A tyrosine set between two others along a helical stretch is the most distinctive residue of this site, which also offers acidic and small polar side chains. The target was a UBA domain-containing protein from Panicoideae, and the binder was a nanobody. Every structure and binding outcome described here was computed rather than measured.

Target sequence: MVMYLRHPDAASKLLSSGFSLEDCTSRAQRLFKDDNHMLYSALTLLRQNIEIRQSFMTLEESYARGYIEYELKDSGML

Starting nanobody: QVQLVESGGGLVQAEGSLRLSCLVSGDISSSYMIGWYRQAPGKQREFVARIFSSGKIFYADSVRGRFTISKDNSKKTLYLQMGSLQPEDTAVYYCRLFSRGDYWGQGTQVTVSS

In silico complex, binder last:
């Protein structure tokens, strides 16, 4: 699978503190820790789409997992 | 349950303006995010703009500075003010609300002629 961001190096380092890939990864690991296949798919989607990353990190945690599950189904990655 | 109805689309010349509306059957103030997406013929649906319940607003780079998203909770209505329209803005525009569920409207056609 080929993964990329609009600005992959800048996205990993220059994204603000609320939207860094490191923060997204930590939140995803916490939310999907019981489902490694879902976690991998979620991380792939988050690396590919800054808009989804913004939504994932802006939503309250109680809704963030469901949001990602919906986006994965809509994108065909589930 | 939630229903979303878009209106305000139409045919407009390049450099023109349109204002889209999305009427929400339900409490828009309890939504966790609400926004606009668009889909041009033969292309994937793409994000345009959204507002979170916190008041945070995000725009796609392609529309920043030209489009303005806003909402009026008392009217249960989301708006998209579109200015400096170009032919590449031609698409069906969809309202989306994500809360305890993920809801989409039927779409409204915007056509920008050169």
């Amino acid at each position: 699978m080929v993964m990329y961001l609009r600005h992959p190096d800048a996205a990993s380092k220059l994204l603000s503190s609320g939207f860094s890939l490191e923060d997204c990864t930590s939140r995803a690991q916490r939310l999907f820790k019981d489902d490694n296949h879902m976690l991998y798919s979620a991380l792939t989607l988050l690396r590919q789409n800054i808009e989804i990353r913004q939504s994932f990190m802006t939503l309250e945690e109680s809704y963030a997992r469901g949001y990602i599950e919906y986006e994965l189904k809509d994108s065909g990655m589930l | 349950q939630v229903q979303l109805v878009e209106s305000g689309g139409g045919l407009v010349q390049a450099e023109g303006s349109l204002r889209l509306s999305c009427l929400v059957s339900g409490d828009i103030s309890s939504s966790y995010m609400i926004g606009w997406y668009r889909q041009a013929p033969g292309k994937q649906r793409e994000f345009v703009a959204r507002i979170f319940s916190s008041g945070k607003i995000f725009y796609a780079d392609s529309v920043r500075g030209r489009f303005t998203i806003s909402k009026d909770n008392s009217k249960k209505t989301l708006y998209l003010q579109m200015g400096s329209l170009q032919p590449e803005d031609t698409a069906v525009y969809y309202c989306r609300l994500f809360s305890r569920g993920d809801y989409w409207g039927q779409g409204t056609q915007v056509t920008v002629s050169s």

Each chain is numbered sequentially, without an antibody numbering scheme. Every mutation was made in the nanobody, on the best design so far, called the parent.

## Variant 1: Arg50Leu

When Arg50Leu was introduced, predicted binding declined sharply. Arg50, in CDR2, had formed a salt bridge with target Glu51 and a hydrogen bond with target Ser55. Leucine can make neither, which may explain why no reliable complex emerged.

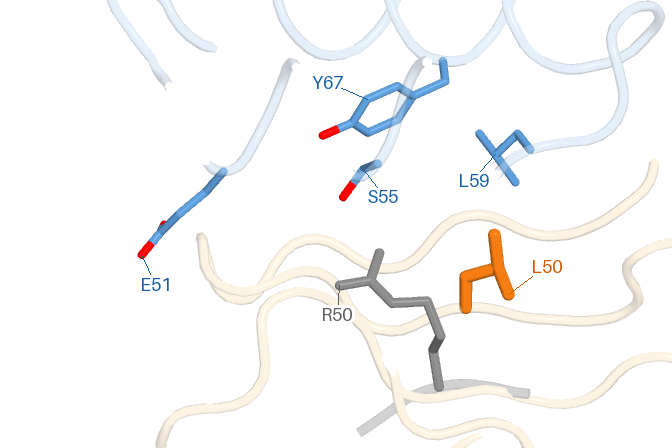
Arg50Leu near target Glu51 and Ser55, with the old side chain gray, the new one orange and target residues blue. Dashes in these pictures mark polar contacts in a single prediction; the text follows the consensus of the predictions, so the two can differ.

## Variant 2: Asp102Glu

The Asp102Glu variant was predicted to bind about as strongly as the parent, which was retained. The longer CDR3 side chain still touched target Tyr70, but brought its negative charge close to target Asp74.

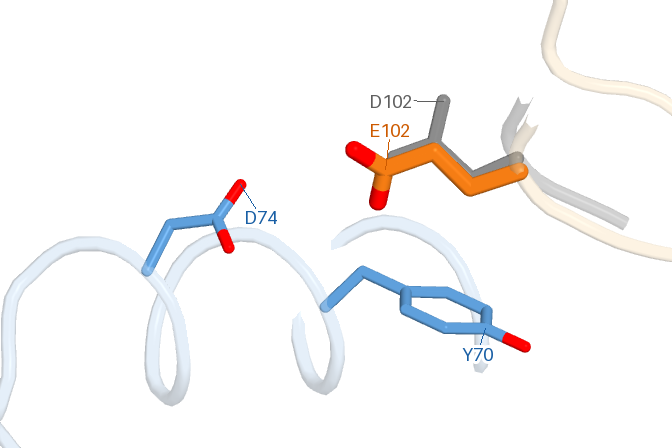
Asp102Glu beside target Tyr70 and Asp74.

## Variant 3: Arg100Tyr

With Arg100Tyr in place, the modelled binder appeared to match the parent, and the mutation was not kept. Neither side chain at this CDR3 position made steady contact with the target.

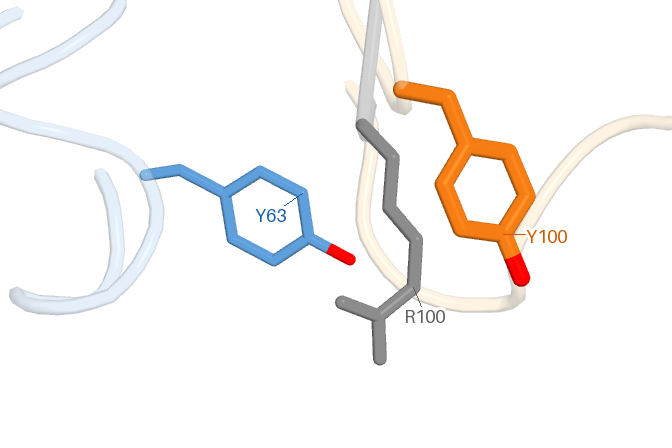
Arg100Tyr with target Tyr63.

## Variant 4: Asp102Met

Grafting Asp102Met onto the parent greatly improved its predicted grip. Aspartate had touched only target Tyr70, whereas methionine also reached Tyr67. A flexible, nonpolar chain presumably suited these rings, and it removed a negative charge from an acidic neighborhood. Binder Arg96 and Trp104 gained a salt bridge and a hydrogen bond, respectively, to target Asp74, although Arg50 lost its salt bridge. This became the parent.

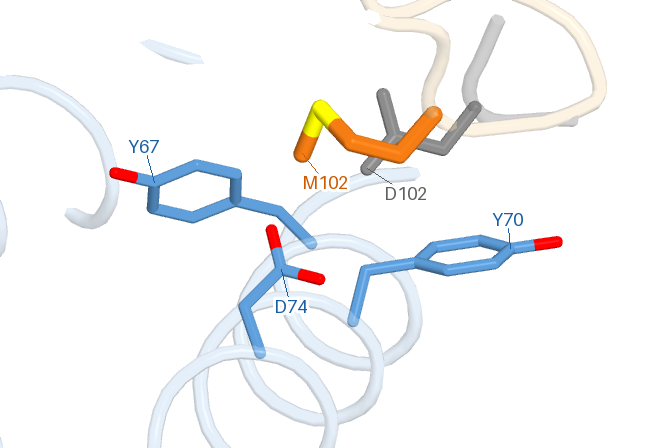
Asp102Met beside target Tyr67, Tyr70 and Asp74.

## Variant 5: Arg50Lys

Arg50Lys was predicted to leave the nanobody better able to bind. Lysine kept arginine's hydrogen bonds to target Ser55 and the Glu51 backbone, and restored the salt bridge to Glu51. Binder Tyr37, in the framework, also gained a hydrogen bond to that glutamate, suggesting that the smaller charged group fitted better. The mutation was carried forward.

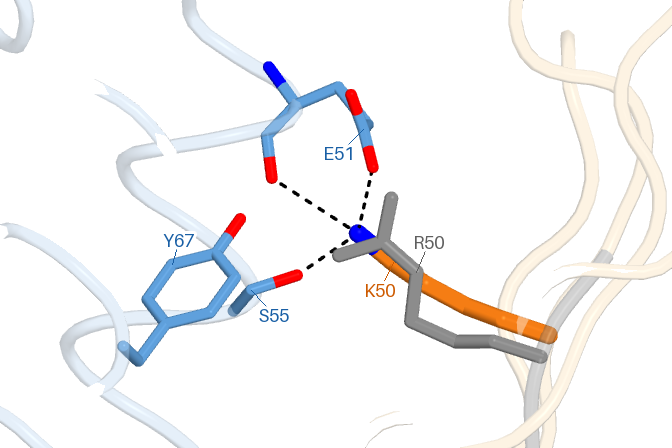
Arg50Lys beside target Glu51 and Ser55.

## Variant 6: Ser30Pro, Tyr32Pro and Met33Leu

When Ser30Pro, Tyr32Pro and Met33Leu were introduced together into CDR1, predicted binding improved. Pro30 reached target Tyr63, which serine had not steadily touched, and Pro32 preserved the contact with that ring. Leu33 stayed against target Tyr67 but gave up methionine's contact with Ser55. Prolines can stiffen a loop and pack well against aromatic rings, but no single mutation could be credited. All three entered the parent.

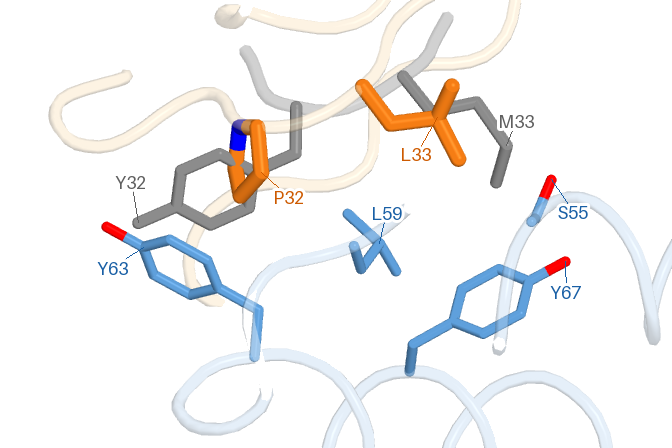
Met33Leu and Tyr32Pro near target Tyr63 and Tyr67.

## Variant 7: Lys50Arg

The Lys50Arg variant was predicted to bind less strongly than the parent. Arginine kept the hydrogen bonds to target Ser55 and the Glu51 backbone, but lost the salt bridge and the contacts lysine now made with target Gln54. Positive charge alone seemed insufficient, and lysine stayed.

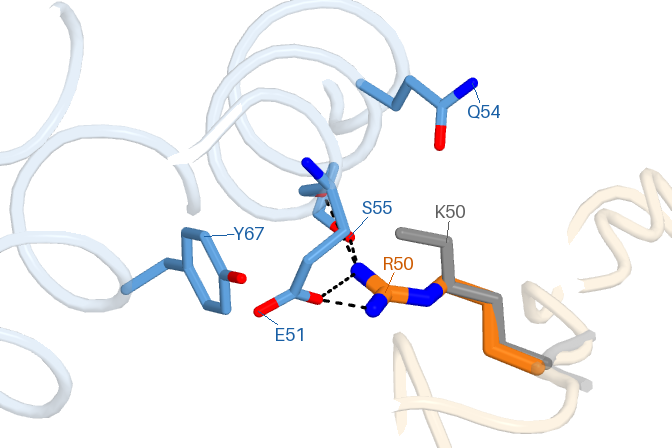
Lys50Arg beside target Glu51, Gln54 and Ser55.

## Variant 8: Pro30Ser, Lys50Arg and Met102Val

With Pro30Ser, Lys50Arg and Met102Val in place, the modelled binder fell far short of the parent. Ser30 only grazed target Tyr63, and Arg50 again lacked the salt bridge. Valine retained target Tyr70 but lost methionine's reach to Tyr67 and Glu71. The decline exceeded that of Lys50Arg alone, so one or both of the other mutations likely contributed.

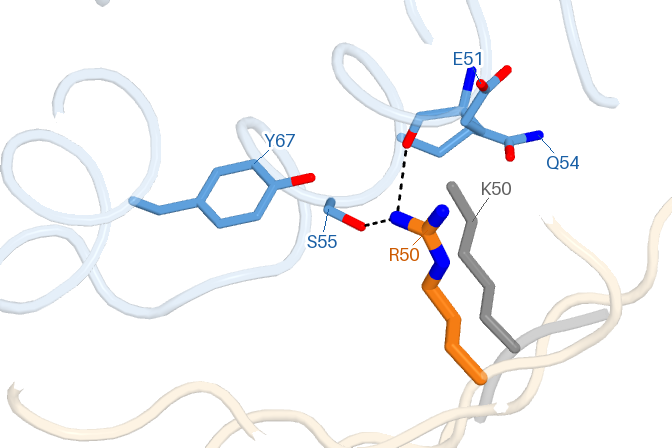
Lys50Arg near target Glu51, Gln54 and Ser55.

## Variant 9: Met102Ser

Grafting Met102Ser onto the parent loosened its predicted grip. Serine touched target Tyr70 but not Tyr67 or Glu71. Because both side chains are uncharged, methionine's length and nonpolar surface seemed to matter in their own right.

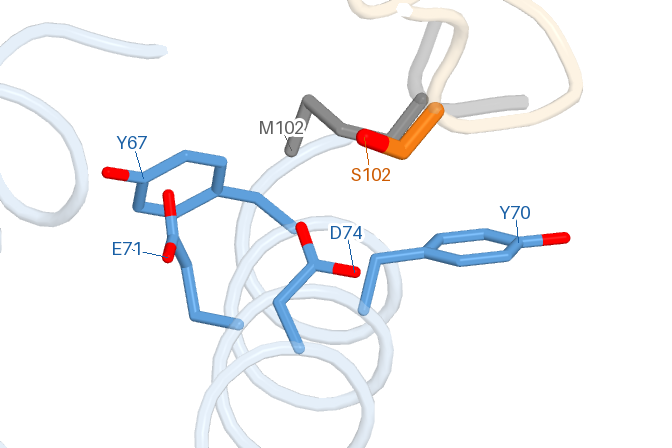
Met102Ser near target Tyr67, Tyr70 and Glu71.

## Variant 10: Phe52Pro

Phe52Pro was predicted to leave the nanobody far less able to bind. The CDR2 phenylalanine had lain across target Ser55, Thr58 and Leu59, while proline reached only Thr58. It probably left much of this patch uncovered and may also have strained the loop.

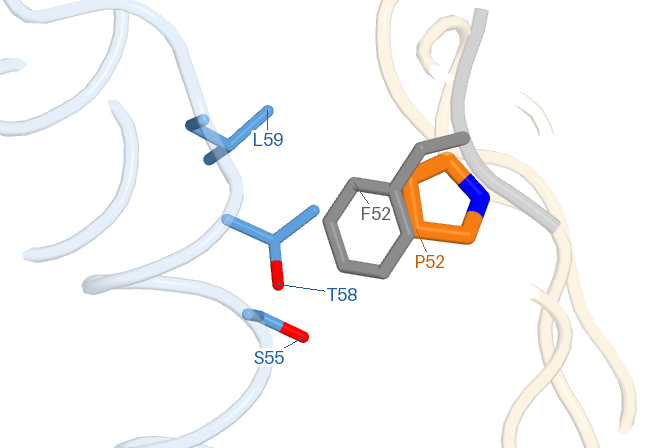
Phe52Pro beside target Ser55, Thr58 and Leu59.

## Variant 11: Phe52Tyr

When Phe52Tyr was introduced, predicted binding declined steeply. Tyrosine preserved the ring's contacts and added a hydrogen bond to target Ser55, although binder Lys56 lost touch with target Thr58. These changes did not explain so large a decline, though the hydroxyl may have been costly to bury.

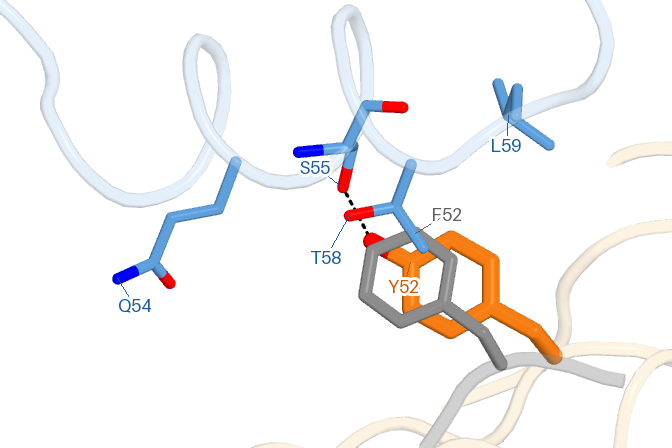
Phe52Tyr beside target Ser55, Thr58 and Leu59.

## Variant 12: Leu33His, Phe52Ser and Tyr59Phe

The variant combining Leu33His, Phe52Ser and Tyr59Phe was expected to bind much less strongly than the parent. The binder shifted on the target, and Ser52 retained only target Thr58. His33 left target Tyr67 for the patch phenylalanine had covered, forming hydrogen bonds to Thr58 and the Ser55 backbone. Binder position 59 stayed out of contact. Losing the ring at 52 was a plausible cause, but was not isolated.

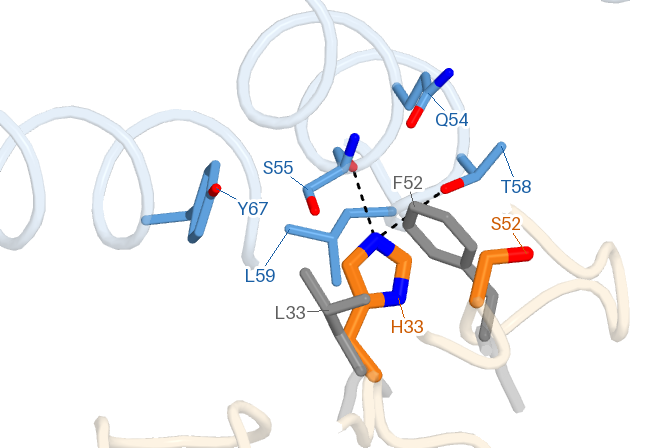
Leu33His and Phe52Ser near target Ser55, Thr58, Leu59 and Tyr67.

## Variant 13: Leu33Lys

With Leu33Lys in place, the modelled binder badly underperformed the parent. No dependable binding arrangement was found. Leucine had rested against target Tyr67, and a charged group was presumably hard to accommodate in that nonpolar contact.

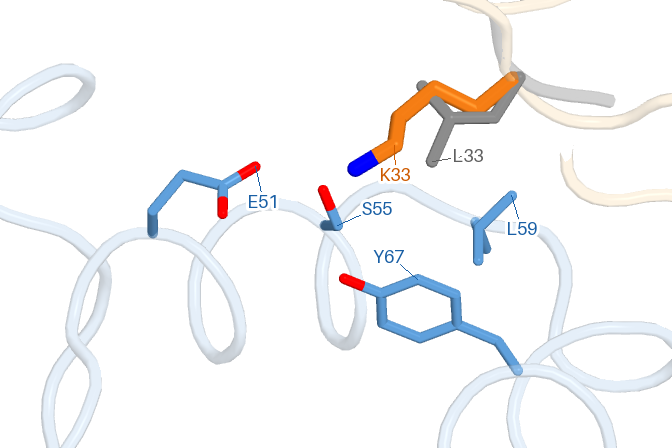
Leu33Lys, laid onto the parent's pose, near target Leu59 and Tyr67.

## Variant 14: Tyr59Ile

Grafting Tyr59Ile onto the parent left its predicted grip essentially unchanged. Neither residue at this CDR2 position steadily touched the target, which likely explained the tolerance. Tyrosine was retained.

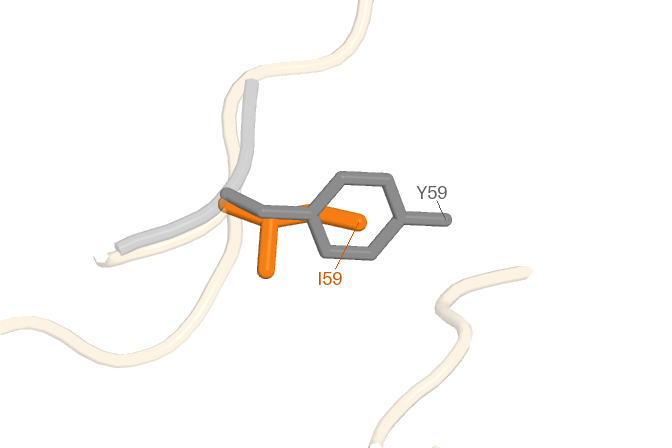
Tyr59Ile, with no target residue close enough to be drawn.

## Variant 15: Pro30Val, Pro32Glu and Phe52Tyr

Together, Pro30Val, Pro32Glu and Phe52Tyr were predicted to leave the nanobody much less able to bind. Val30 lost contact with target Tyr63, while Glu32 kept it and added a hydrogen bond. Tyr52 again bonded to target Ser55. Since Phe52Tyr alone had caused a large predicted decline, the effect of replacing the prolines remained unclear.

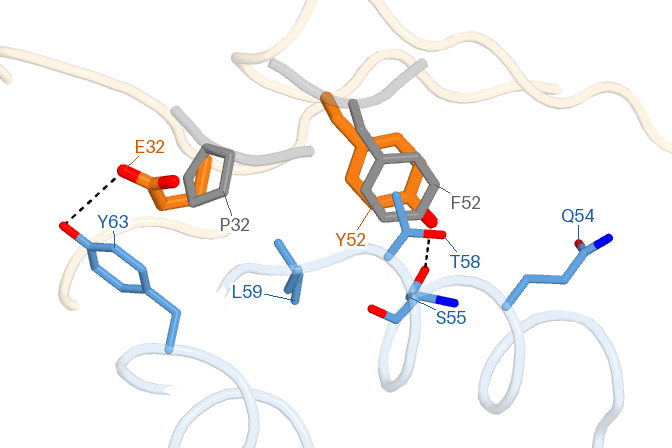
Phe52Tyr and Pro32Glu near target Ser55, Thr58, Leu59 and Tyr63.

## Variant 16: Lys56Arg, Tyr59Trp and Arg96Pro

When Lys56Arg, Tyr59Trp and Arg96Pro were introduced, predicted binding fell sharply. The complex could not be modelled with confidence. In the parent, Lys56 touched target Thr58, Tyr59 made no steady contact, and Arg96 in CDR3 formed salt bridges with target Glu71 and Asp74. Proline cannot form such bridges, making it the likeliest cause, though it was never tested alone.

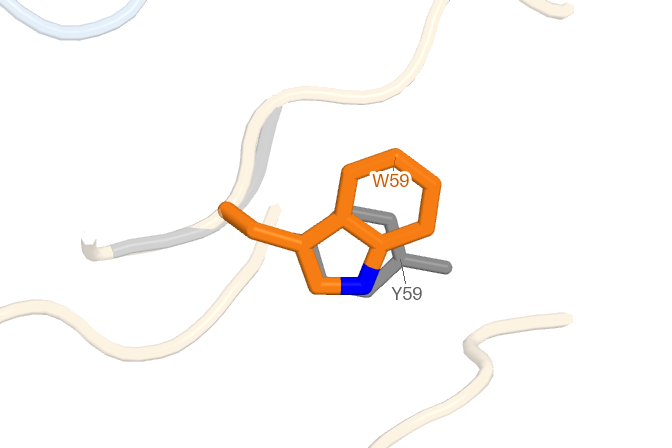
Tyr59Trp, laid onto the parent's pose, with no target residue close enough to be drawn.

## Variant 17: Phe52Asn

The Phe52Asn variant was predicted to bind far less strongly than the parent. Asparagine scarcely reached target Thr58 and lost Ser55 and Leu59. Taken with the other substitutions here, this suggested a need for a large, wholly nonpolar side chain.

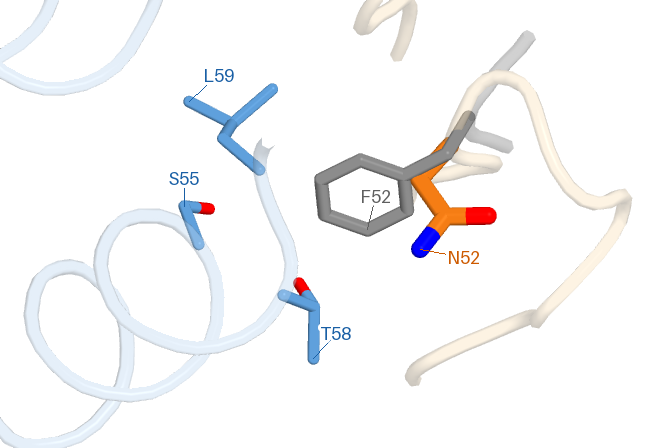
Phe52Asn near target Ser55, Thr58 and Leu59.

## Variant 18: Phe58Lys

With Phe58Lys in place, the modelled binder appeared far weaker than the parent. The CDR2 ring had rested against target Gln54 and Thr58, and lysine yielded no trustworthy complex. A flexible, charged chain was probably a poor substitute for that flat surface.

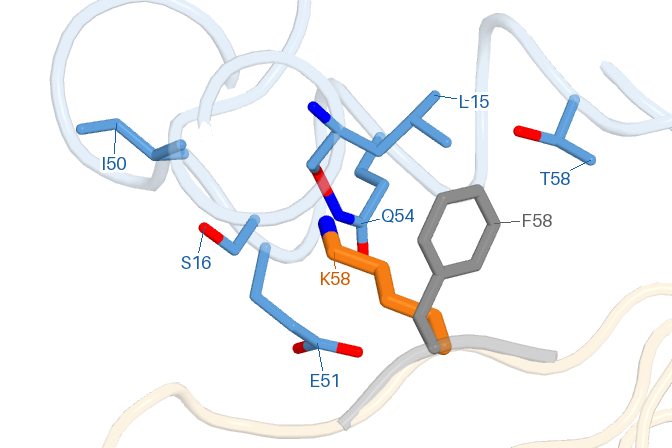
Phe58Lys, laid onto the parent's pose, near target Gln54 and Thr58.

## What the target favored

Variant 6 was the best design overall, carrying Ser30Pro, Tyr32Pro, Met33Leu, Arg50Lys and Asp102Met. It was predicted to bind far better than the starting nanobody, with a confidently modelled interface.

Final nanobody: QVQLVESGGGLVQAEGSLRLSCLVSGDISPSPLIGWYRQAPGKQREFVAKIFSSGKIFYADSVRGRFTISKDNSKKTLYLQMGSLQPEDTAVYYCRLFSRGMYWGQGTQVTVSS

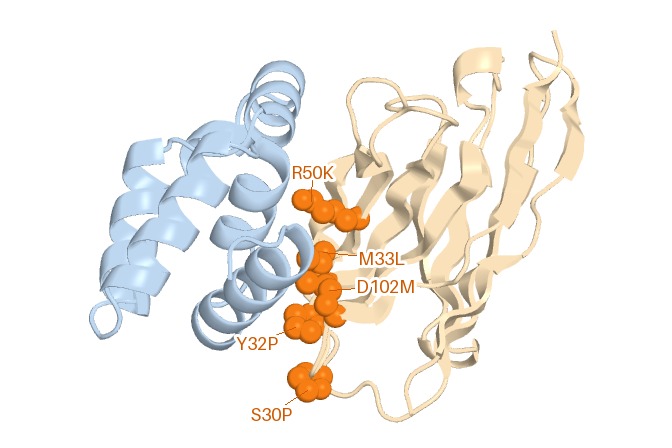
The final complex, with the target pale blue, the binder pale orange and side chains that differ from the start as orange spheres.

The predictions favored nonpolar cover for the target's tyrosines: binder Pro30 and Pro32 against Tyr63, Leu33 against Tyr67, and a long chain such as Met102 across Tyr67 and Tyr70. Binder Phe98 also touched these rings but was never varied. Phenylalanine was preferred at binder position 52, over target Ser55, Thr58 and Leu59, and at 58, against Gln54 and Thr58.

Positive charges were favored opposite the target's acids, with lysine at binder position 50 for Glu51 and, less certainly, arginine at 96 for Glu71 and Asp74. Binder positions 59 and 100 tolerated the single substitutions tried. The predictions argued against leucine at 50, lysine at 33 or 58, short or acidic side chains at 102, and every replacement tried for Phe52, even tyrosine.